The target was a VOC family protein from Chloroflexota, possibly a single domain of it.

Target sequence: MRQLVELALFTQDVPALVAFYGNLLGGPPAFQSEGMALFQLEGLHIMIHHREPPEPGYEADPDWPPNEDHFAVAVRSLDEDWVESTFGSAPGSIPPATYPWGRSAYTRDPDGRLVEMQET

Starting nanobody, numbered sequentially along the chain: QVQLAETGGGLVQPGGARTLSCAASESLGGVKIMGWYRQAPGKPRELVAEINAYGYTIYGDSLKGRFTISRDNAANTVNLQMNNLAPEDTALYYCNAFYSYGLDFGEYWGQGTQVTVSS

This is the structural model for those sequences.
Amino acid sequence: MRQLVELALFTQDVPALVAFYGNLLGGPPAFQSEGMALFQLEGLHIMIHHREPPEPGYEADPDWPPNEDHFAVAVRSLDEDWVESTFGSAPGSIPPATYPWGRSAYTRDPDGRLVEMQET
Amino acid sequence: QVQLAETGGGLVQPGGARTLSCAASESLGGVKIMGWYRQAPGKPRELVAEINAYGYTIYGDSLKGRFTISRDNAANTVNLQMNNLAPEDTALYYCNAFYSYGLDFGEYWGQGTQVTVSS
């Protein structure tokens, strides 16, 4: 069974989310800058990312993951798991690729929620 | 051992411009955000600019417009274009990268490059 390892949250106000989640979780983030924070839980990271509203006329890169709230599941063999699955059939899915954060692929559940598969 | 290396520092005249660059000695994985910080003698280190993997930026107070950060995600390099430099911009400029991969996380810091604006 794969493990949930990350909840990614995008915000225009990192300090405000840090204050809220620090109070809710009962402790400070393990890392904070102006544009990002990480709360370390047992077996799970909550990642907070700075996001700006899109400019009028902005078009998202279809090959780059969307900047929207999602959770990530750890996978061992991303390319094999992707080929043997139907995750690539979801509208807006993004096949395995190498990103600054590592190898990931993205799919959407039947309600359209973004789900990341992180190769570990 | 991964190290961040800053280049582009030196002496500059008031009103002048400089581009700082930062690169890793080897490939970095899991990098979420990169940025520049600066510290003048006797002052605390302060944010100059940071840029996440989505291209979103945050600048230190009153630096937006004069300073522009950019990032090459494929090479994990970051540049800082500094324009209209003044003596108060004199500082040691540090490159920084935060990584998170699986349940591991941490930071890399460069040793800094000096920018000196003559008065």

All structures and binding outcomes here were computed predictions, and none was measured.

## Mutant 1

G30R, N52D, Y56W and G102F on the binder lowered predicted binding relative to the starting design, the first running best. The binder's Gly30 and Asn52 had hydrogen-bonded to the backbone of target Pro100 and His50, respectively, while its Tyr56 lay against target His50, Arg51, Glu52 and Asn67. The mutant could not be placed reliably, so its contacts were unknown.

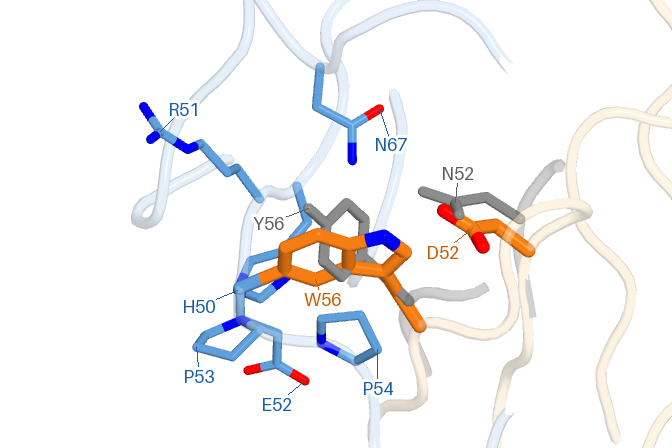
Y56W and N52D near target His50, Arg51 and Asn67, with old side chains gray, new ones orange and target residues blue. Only one of the repeated predictions is pictured each time, with dashes for its possible hydrogen bonds; the text counts only contacts that most of the models share.

## Mutant 2

The F98W, Y101D variant was predicted to bind far worse. Binder Phe98 had rested on a hydrophobic patch of target Phe31, Met36 and Leu38, and binder Tyr101 had hydrogen-bonded to the backbone of target Glu119. No dependable structure emerged, but tryptophan may have crowded the patch, or target glutamates may have repelled the aspartate.

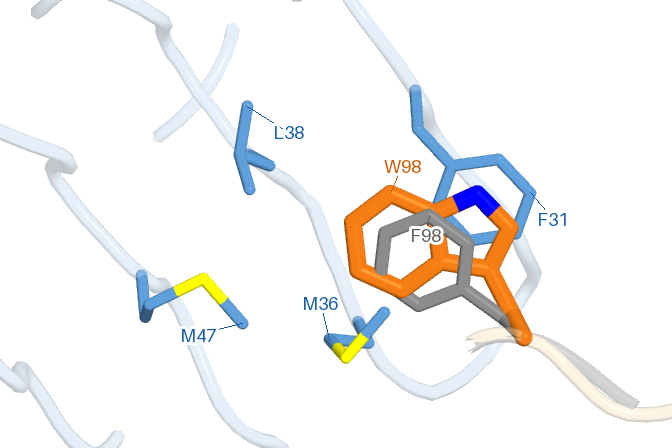
F98W beside target Phe31, Met36, Leu38 and Met47.

## Mutant 3

Given Y54S, Y56G, S100Y and L103F, predicted binding dropped sharply. Binder Tyr54 had packed against target Phe10, Asn67 and Trp101, and binder Leu103 against target Gly43, Leu44 and His45. Losing both CDR2 tyrosine rings plausibly removed much contact surface, although the new arrangement was too uncertain to tell.

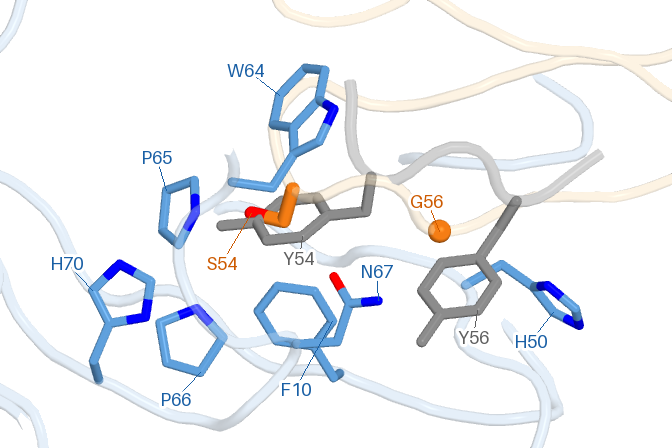
Y54S and Y56G near target Phe10, His50 and Asn67.

## Mutant 4

Y56L and E107Y sent predicted binding far below the running best. Leucine could not supply the hydrogen bond from binder Tyr56 to target Asn67, and binder Glu107 had touched target Phe31. Without a trustworthy model, neither change could be singled out.

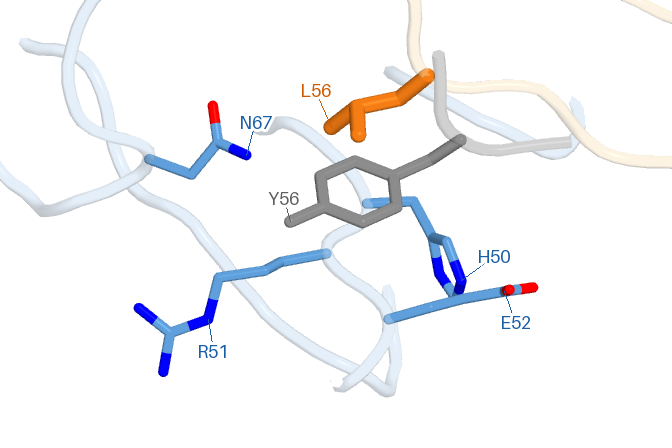
Y56L beside target His50, Arg51, Glu52 and Asn67.

## Mutant 5

The G29A, G30D variant was expected to bind worse. Binder Gly29 had only grazed target Pro100, while Gly30 had bonded to it backbone to backbone. The mutant's position was unresolved. Glycine permits backbone angles that other residues resist, which this CDR1 loop may have needed.

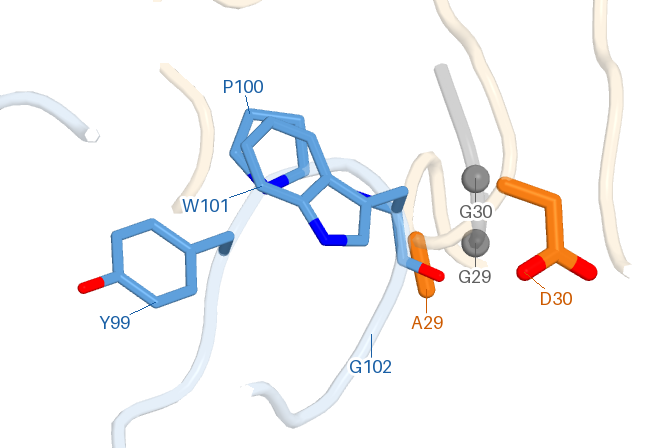
G30D and G29A near target Pro100, Trp101 and Gly102.

## Mutant 6

With G29I, Y54L, Y56L and F98Q, computed binding fell steeply. The binder gave up aromatic rings that had met target Phe10, His50 and Phe31, and polar glutamine seemed a poor match for the hydrophobic patch at Phe31. No reliable complex was available to check this.

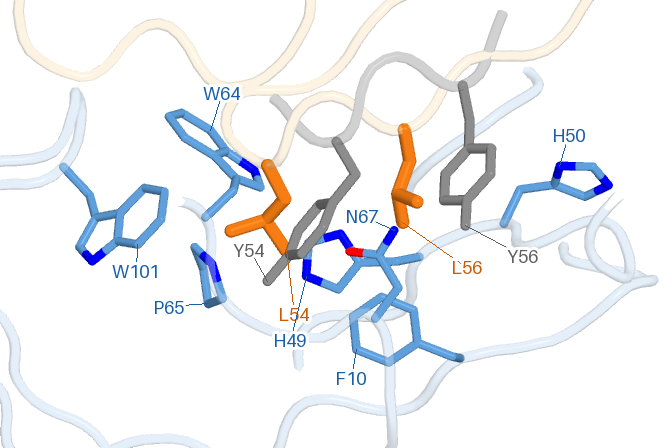
Y54L and Y56L near target Phe10, His50, Asn67 and Trp101.

## Mutant 7

Y56N, I58V, F98L and S100R brought predicted binding down. Binder Asn56 kept the hydrogen bond to target Asn67 but no longer reached Glu52. The smaller binder Val58 and Leu98 lost target Glu34 and Leu38, respectively. Binder Arg100 traded contact with target Met47 for a hydrogen bond to Gln118. The lost packing apparently outweighed the polar gains.

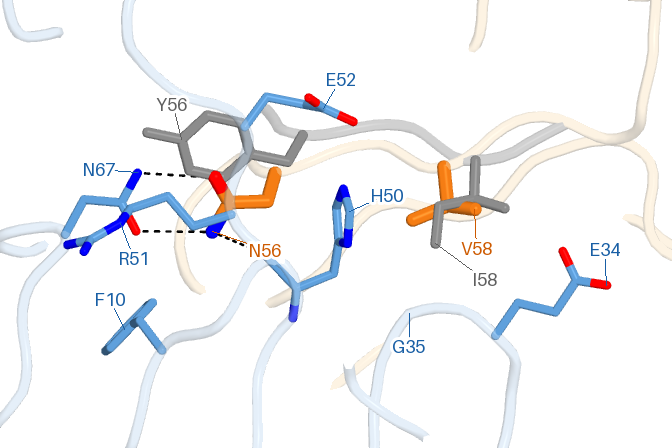
Y56N and I58V near target Glu34, His50, Glu52 and Asn67.

## Mutant 8

The F98Y, E107S variant bound worse in the prediction. Binder Tyr98 retained target Phe31 and Met36 but lost Leu38, and the short Ser107 no longer reached target Phe31. Thinner coverage of this patch was a likely cost.

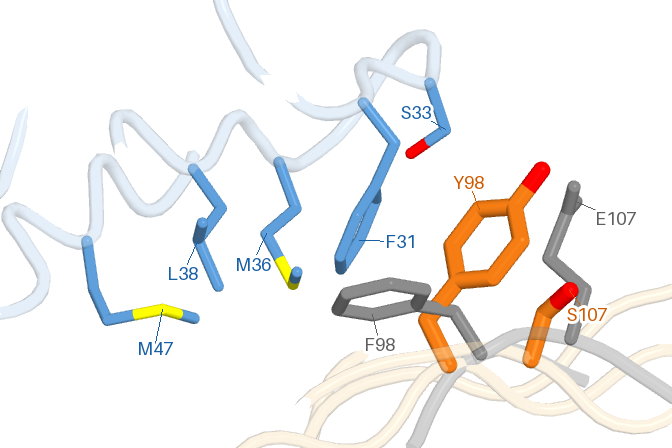
F98Y and E107S near target Phe31, Met36 and Leu38.

## Mutant 9

Given L28V, predicted binding stayed about level. Binder Leu28 had made no lasting contact, and valine merely brushed target Pro100, suggesting a peripheral position. The starting design remained the running best.

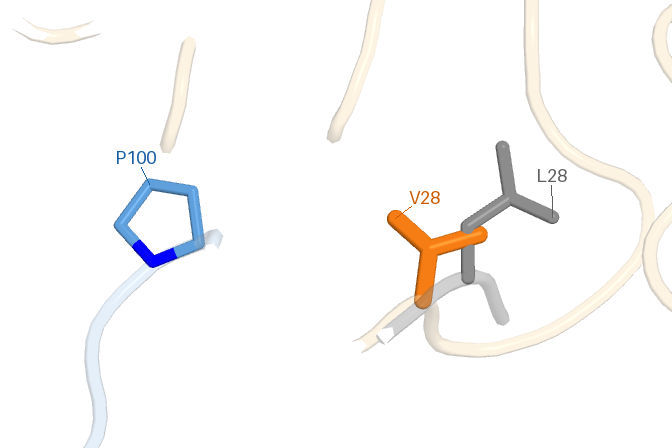
L28V near target Pro100.

## Mutant 10

S100Y and E107V reduced predicted binding. Binder Ser100 had sat against target Met47, and Glu107 against target Phe31. Tyrosine may have been too bulky, but the modelled complex was too uncertain to show a clash.

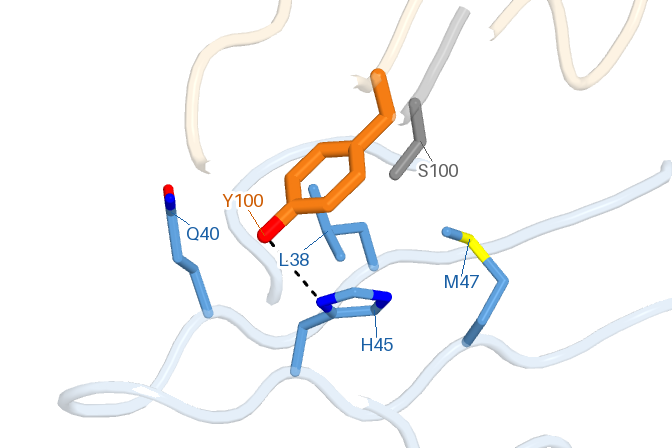
S100Y near target Leu38, Gln40, His45 and Met47.

## Mutant 11

The K32R, I58L, Y101R, F105Y variant was predicted to bind better and became the running best. Binder Arg32 preserved the salt bridge to target Glu6, and Leu58 still lay against target Glu34 and His50.

The clearest changes were in CDR3. Binder Arg101 kept the bond to the backbone of target Glu119 and added hydrogen bonds to target Ser104 and the backbone of Trp101 and Arg103. Arginine's branched tip can donate to several oxygens at once. Binder Tyr105 held on to target Ala30, Leu38 and Gln40, adding contact with His45 and a hydrogen bond to Gln40. These additions probably helped, although no mutation was tested alone.

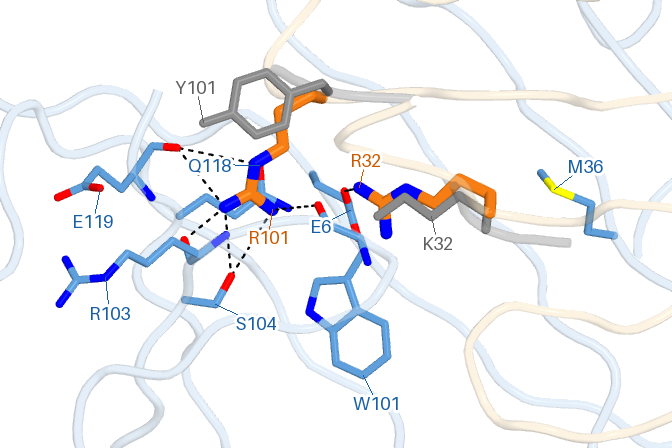
K32R and Y101R near target Glu6, Trp101, Ser104 and Glu119.

## Mutant 12

With G30D, R32H, N52E and E107Y, predicted binding plunged. Binder Arg32 had paired with target Glu6, and histidine, shorter and mostly neutral, was an unlikely substitute. Added negative charge may also have hurt against this acidic target, but no credible structure was obtained.

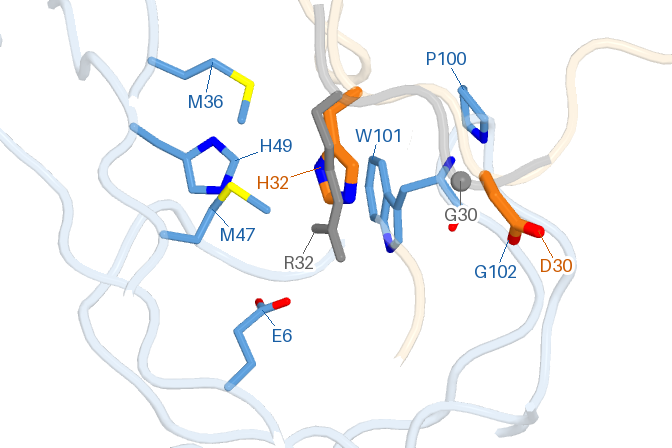
R32H and G30D near target Glu6, Met36, Pro100 and Trp101.

## Mutant 13

V31I and N52L raised predicted binding and were carried forward. Binder Ile31 kept the backbone hydrogen bond to target Pro100. Binder Leu52 gave up asparagine's bond to the backbone of target His50 and instead packed against Gly35, His49 and His50. Filling this space may have been worth more than the bond, though Ile31 could also have contributed.

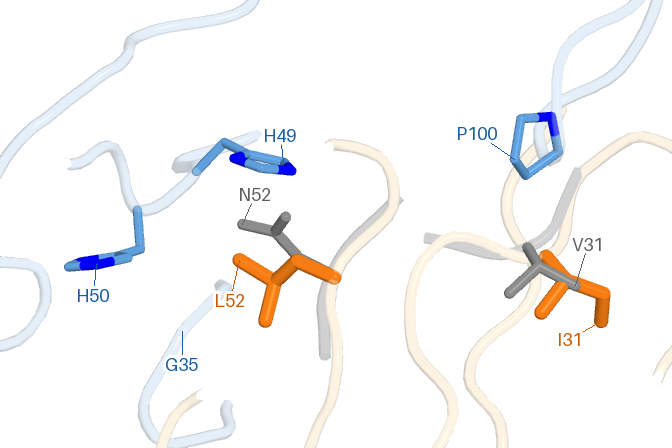
N52L and V31I near target Gly35, His49, His50 and Pro100.

## Mutant 14

The I33M, A53K, L58F, F98Y variant was computed to bind worse than the new running best. Binder Met33 and Tyr98 kept their predecessors' partners, while Lys53 added target His49 and Phe58 added target Gly35. However, binder Leu52 lost target His50 and binder Tyr105 lost target Leu38, so the larger side chains may have displaced their neighbours.

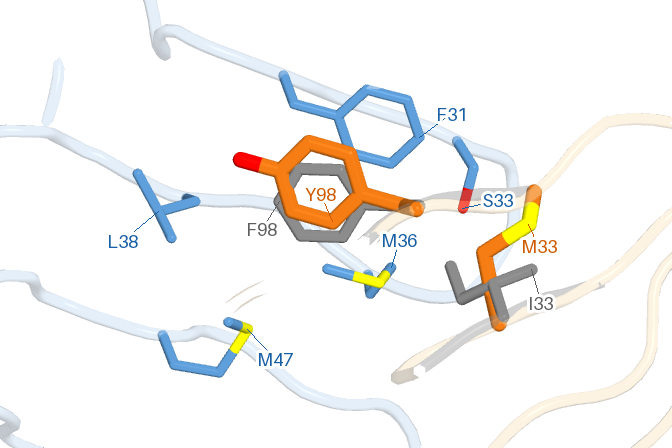
F98Y and I33M near target Phe31, Met36 and Leu38.

## Mutant 15

Given A53D alone, predicted binding rose, making this the running best. Binder Asp53 kept alanine's contact with target Trp101 and gained a hydrogen bond to target His49. A short carboxylate is a good partner for histidine, which probably explained the gain. The improvement came despite the loss of some contacts elsewhere, including the hydrogen bond from binder Tyr105 to target Gln40.

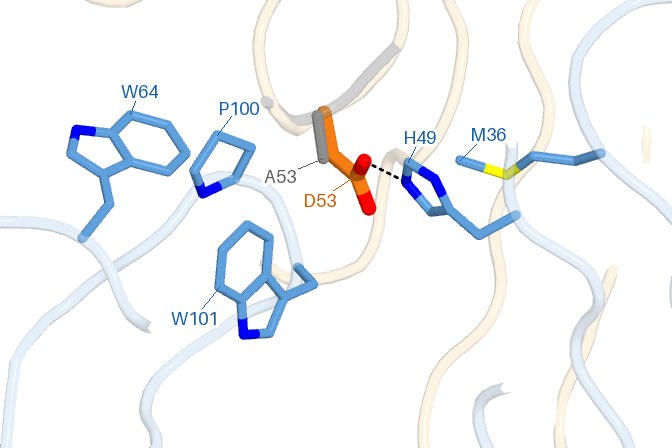
A53D beside target His49 and Trp101.

## Mutant 16

R32I, Y54N, F98Y and E107L pushed predicted binding far down. Binder Ile32 still touched target Met36 and Trp101 but could not form the salt bridge to Glu6. Binder Asn54 hydrogen-bonded to target Asn67 and the His50 backbone, yet lost Phe10 and Trp101. Binder Tyr98 shifted from target Leu38 and Met47 to Ser33 and Met36. The new hydrogen bonds apparently could not replace the charge pair and aromatic packing.

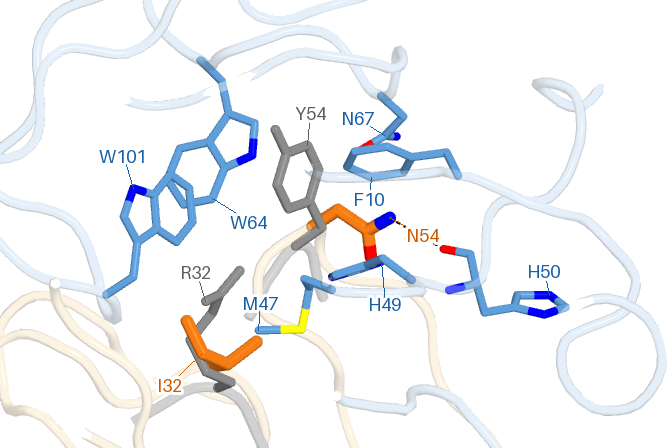
Y54N and R32I near target Phe10, His50, Asn67 and Trp101.

## Mutant 17

The Y56S, S100T variant was predicted to bind worse. Binder Ser56 bonded to the backbone of target His50 but lost tyrosine's packing along target His49 to Glu52 and its bond to Asn67. Binder Thr100 sat more firmly against target His45 and Met47, so the missing ring was the likelier cause.

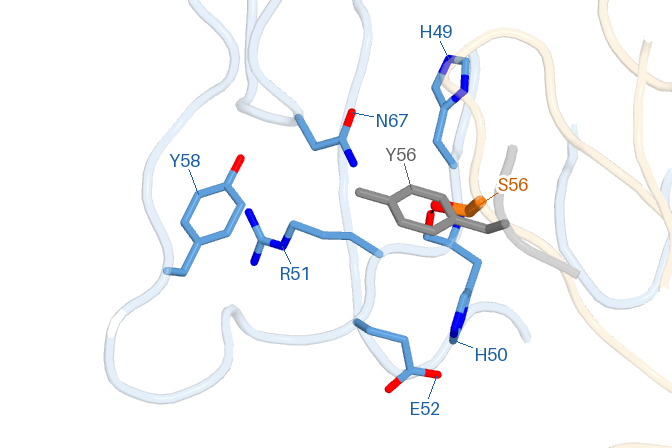
Y56S near target His49, His50, Arg51, Glu52 and Asn67.

## What the predictions favored

The best design overall was mutant 15, carrying V31I, K32R, N52L, A53D, I58L, Y101R and F105Y. Its interface was modelled with confidence, and its predicted binding was far better than the starting design's.

Final sequence: QVQLAETGGGLVQPGGARTLSCAASESLGGIRIMGWYRQAPGKPRELVAEILDYGYTLYGDSLKGRFTISRDNAANTVNLQMNNLAPEDTALYYCNAFYSRGLDYGEYWGQGTQVTVSS

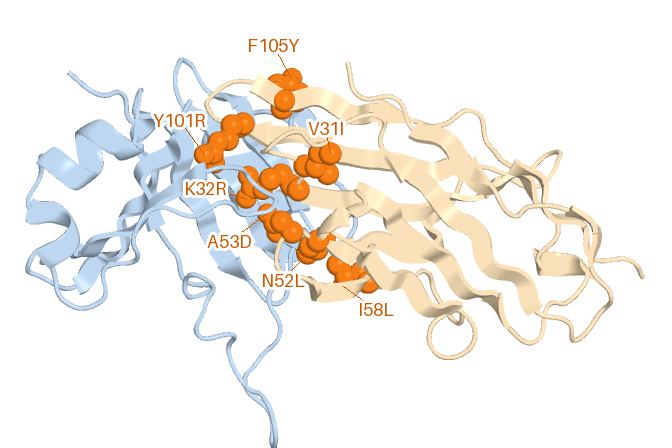
The final complex, with the target pale blue, the binder pale orange and side chains that differ from the start as orange spheres.

The predictions favored a long, positive side chain at binder position 32, facing target Glu6, and arginine at 101, bonding to the target backbone and, in the final design, pairing with Glu116. Aspartate at binder position 53, facing target His49, was the only gain traced to a single mutation.

Packing carried much of the rest. The best design had binder Leu52 against target His49 and His50, Tyr54 against Phe10 and Trp101, and Tyr56 along His49 to Glu52. Binder Phe98 covered target Phe31, Leu38 and Met47, while Leu103 and Tyr105 met target His45. Backbone bonds from binder Gly30 and Ile31 held target Pro100.

The predictions argued against removing the positive charge at binder position 32, putting a charged residue in place of Gly30, or replacing Tyr54, Tyr56, Phe98, Ser100 or Glu107. Every such mutant was predicted to bind worse, though each carried other mutations that could share the blame.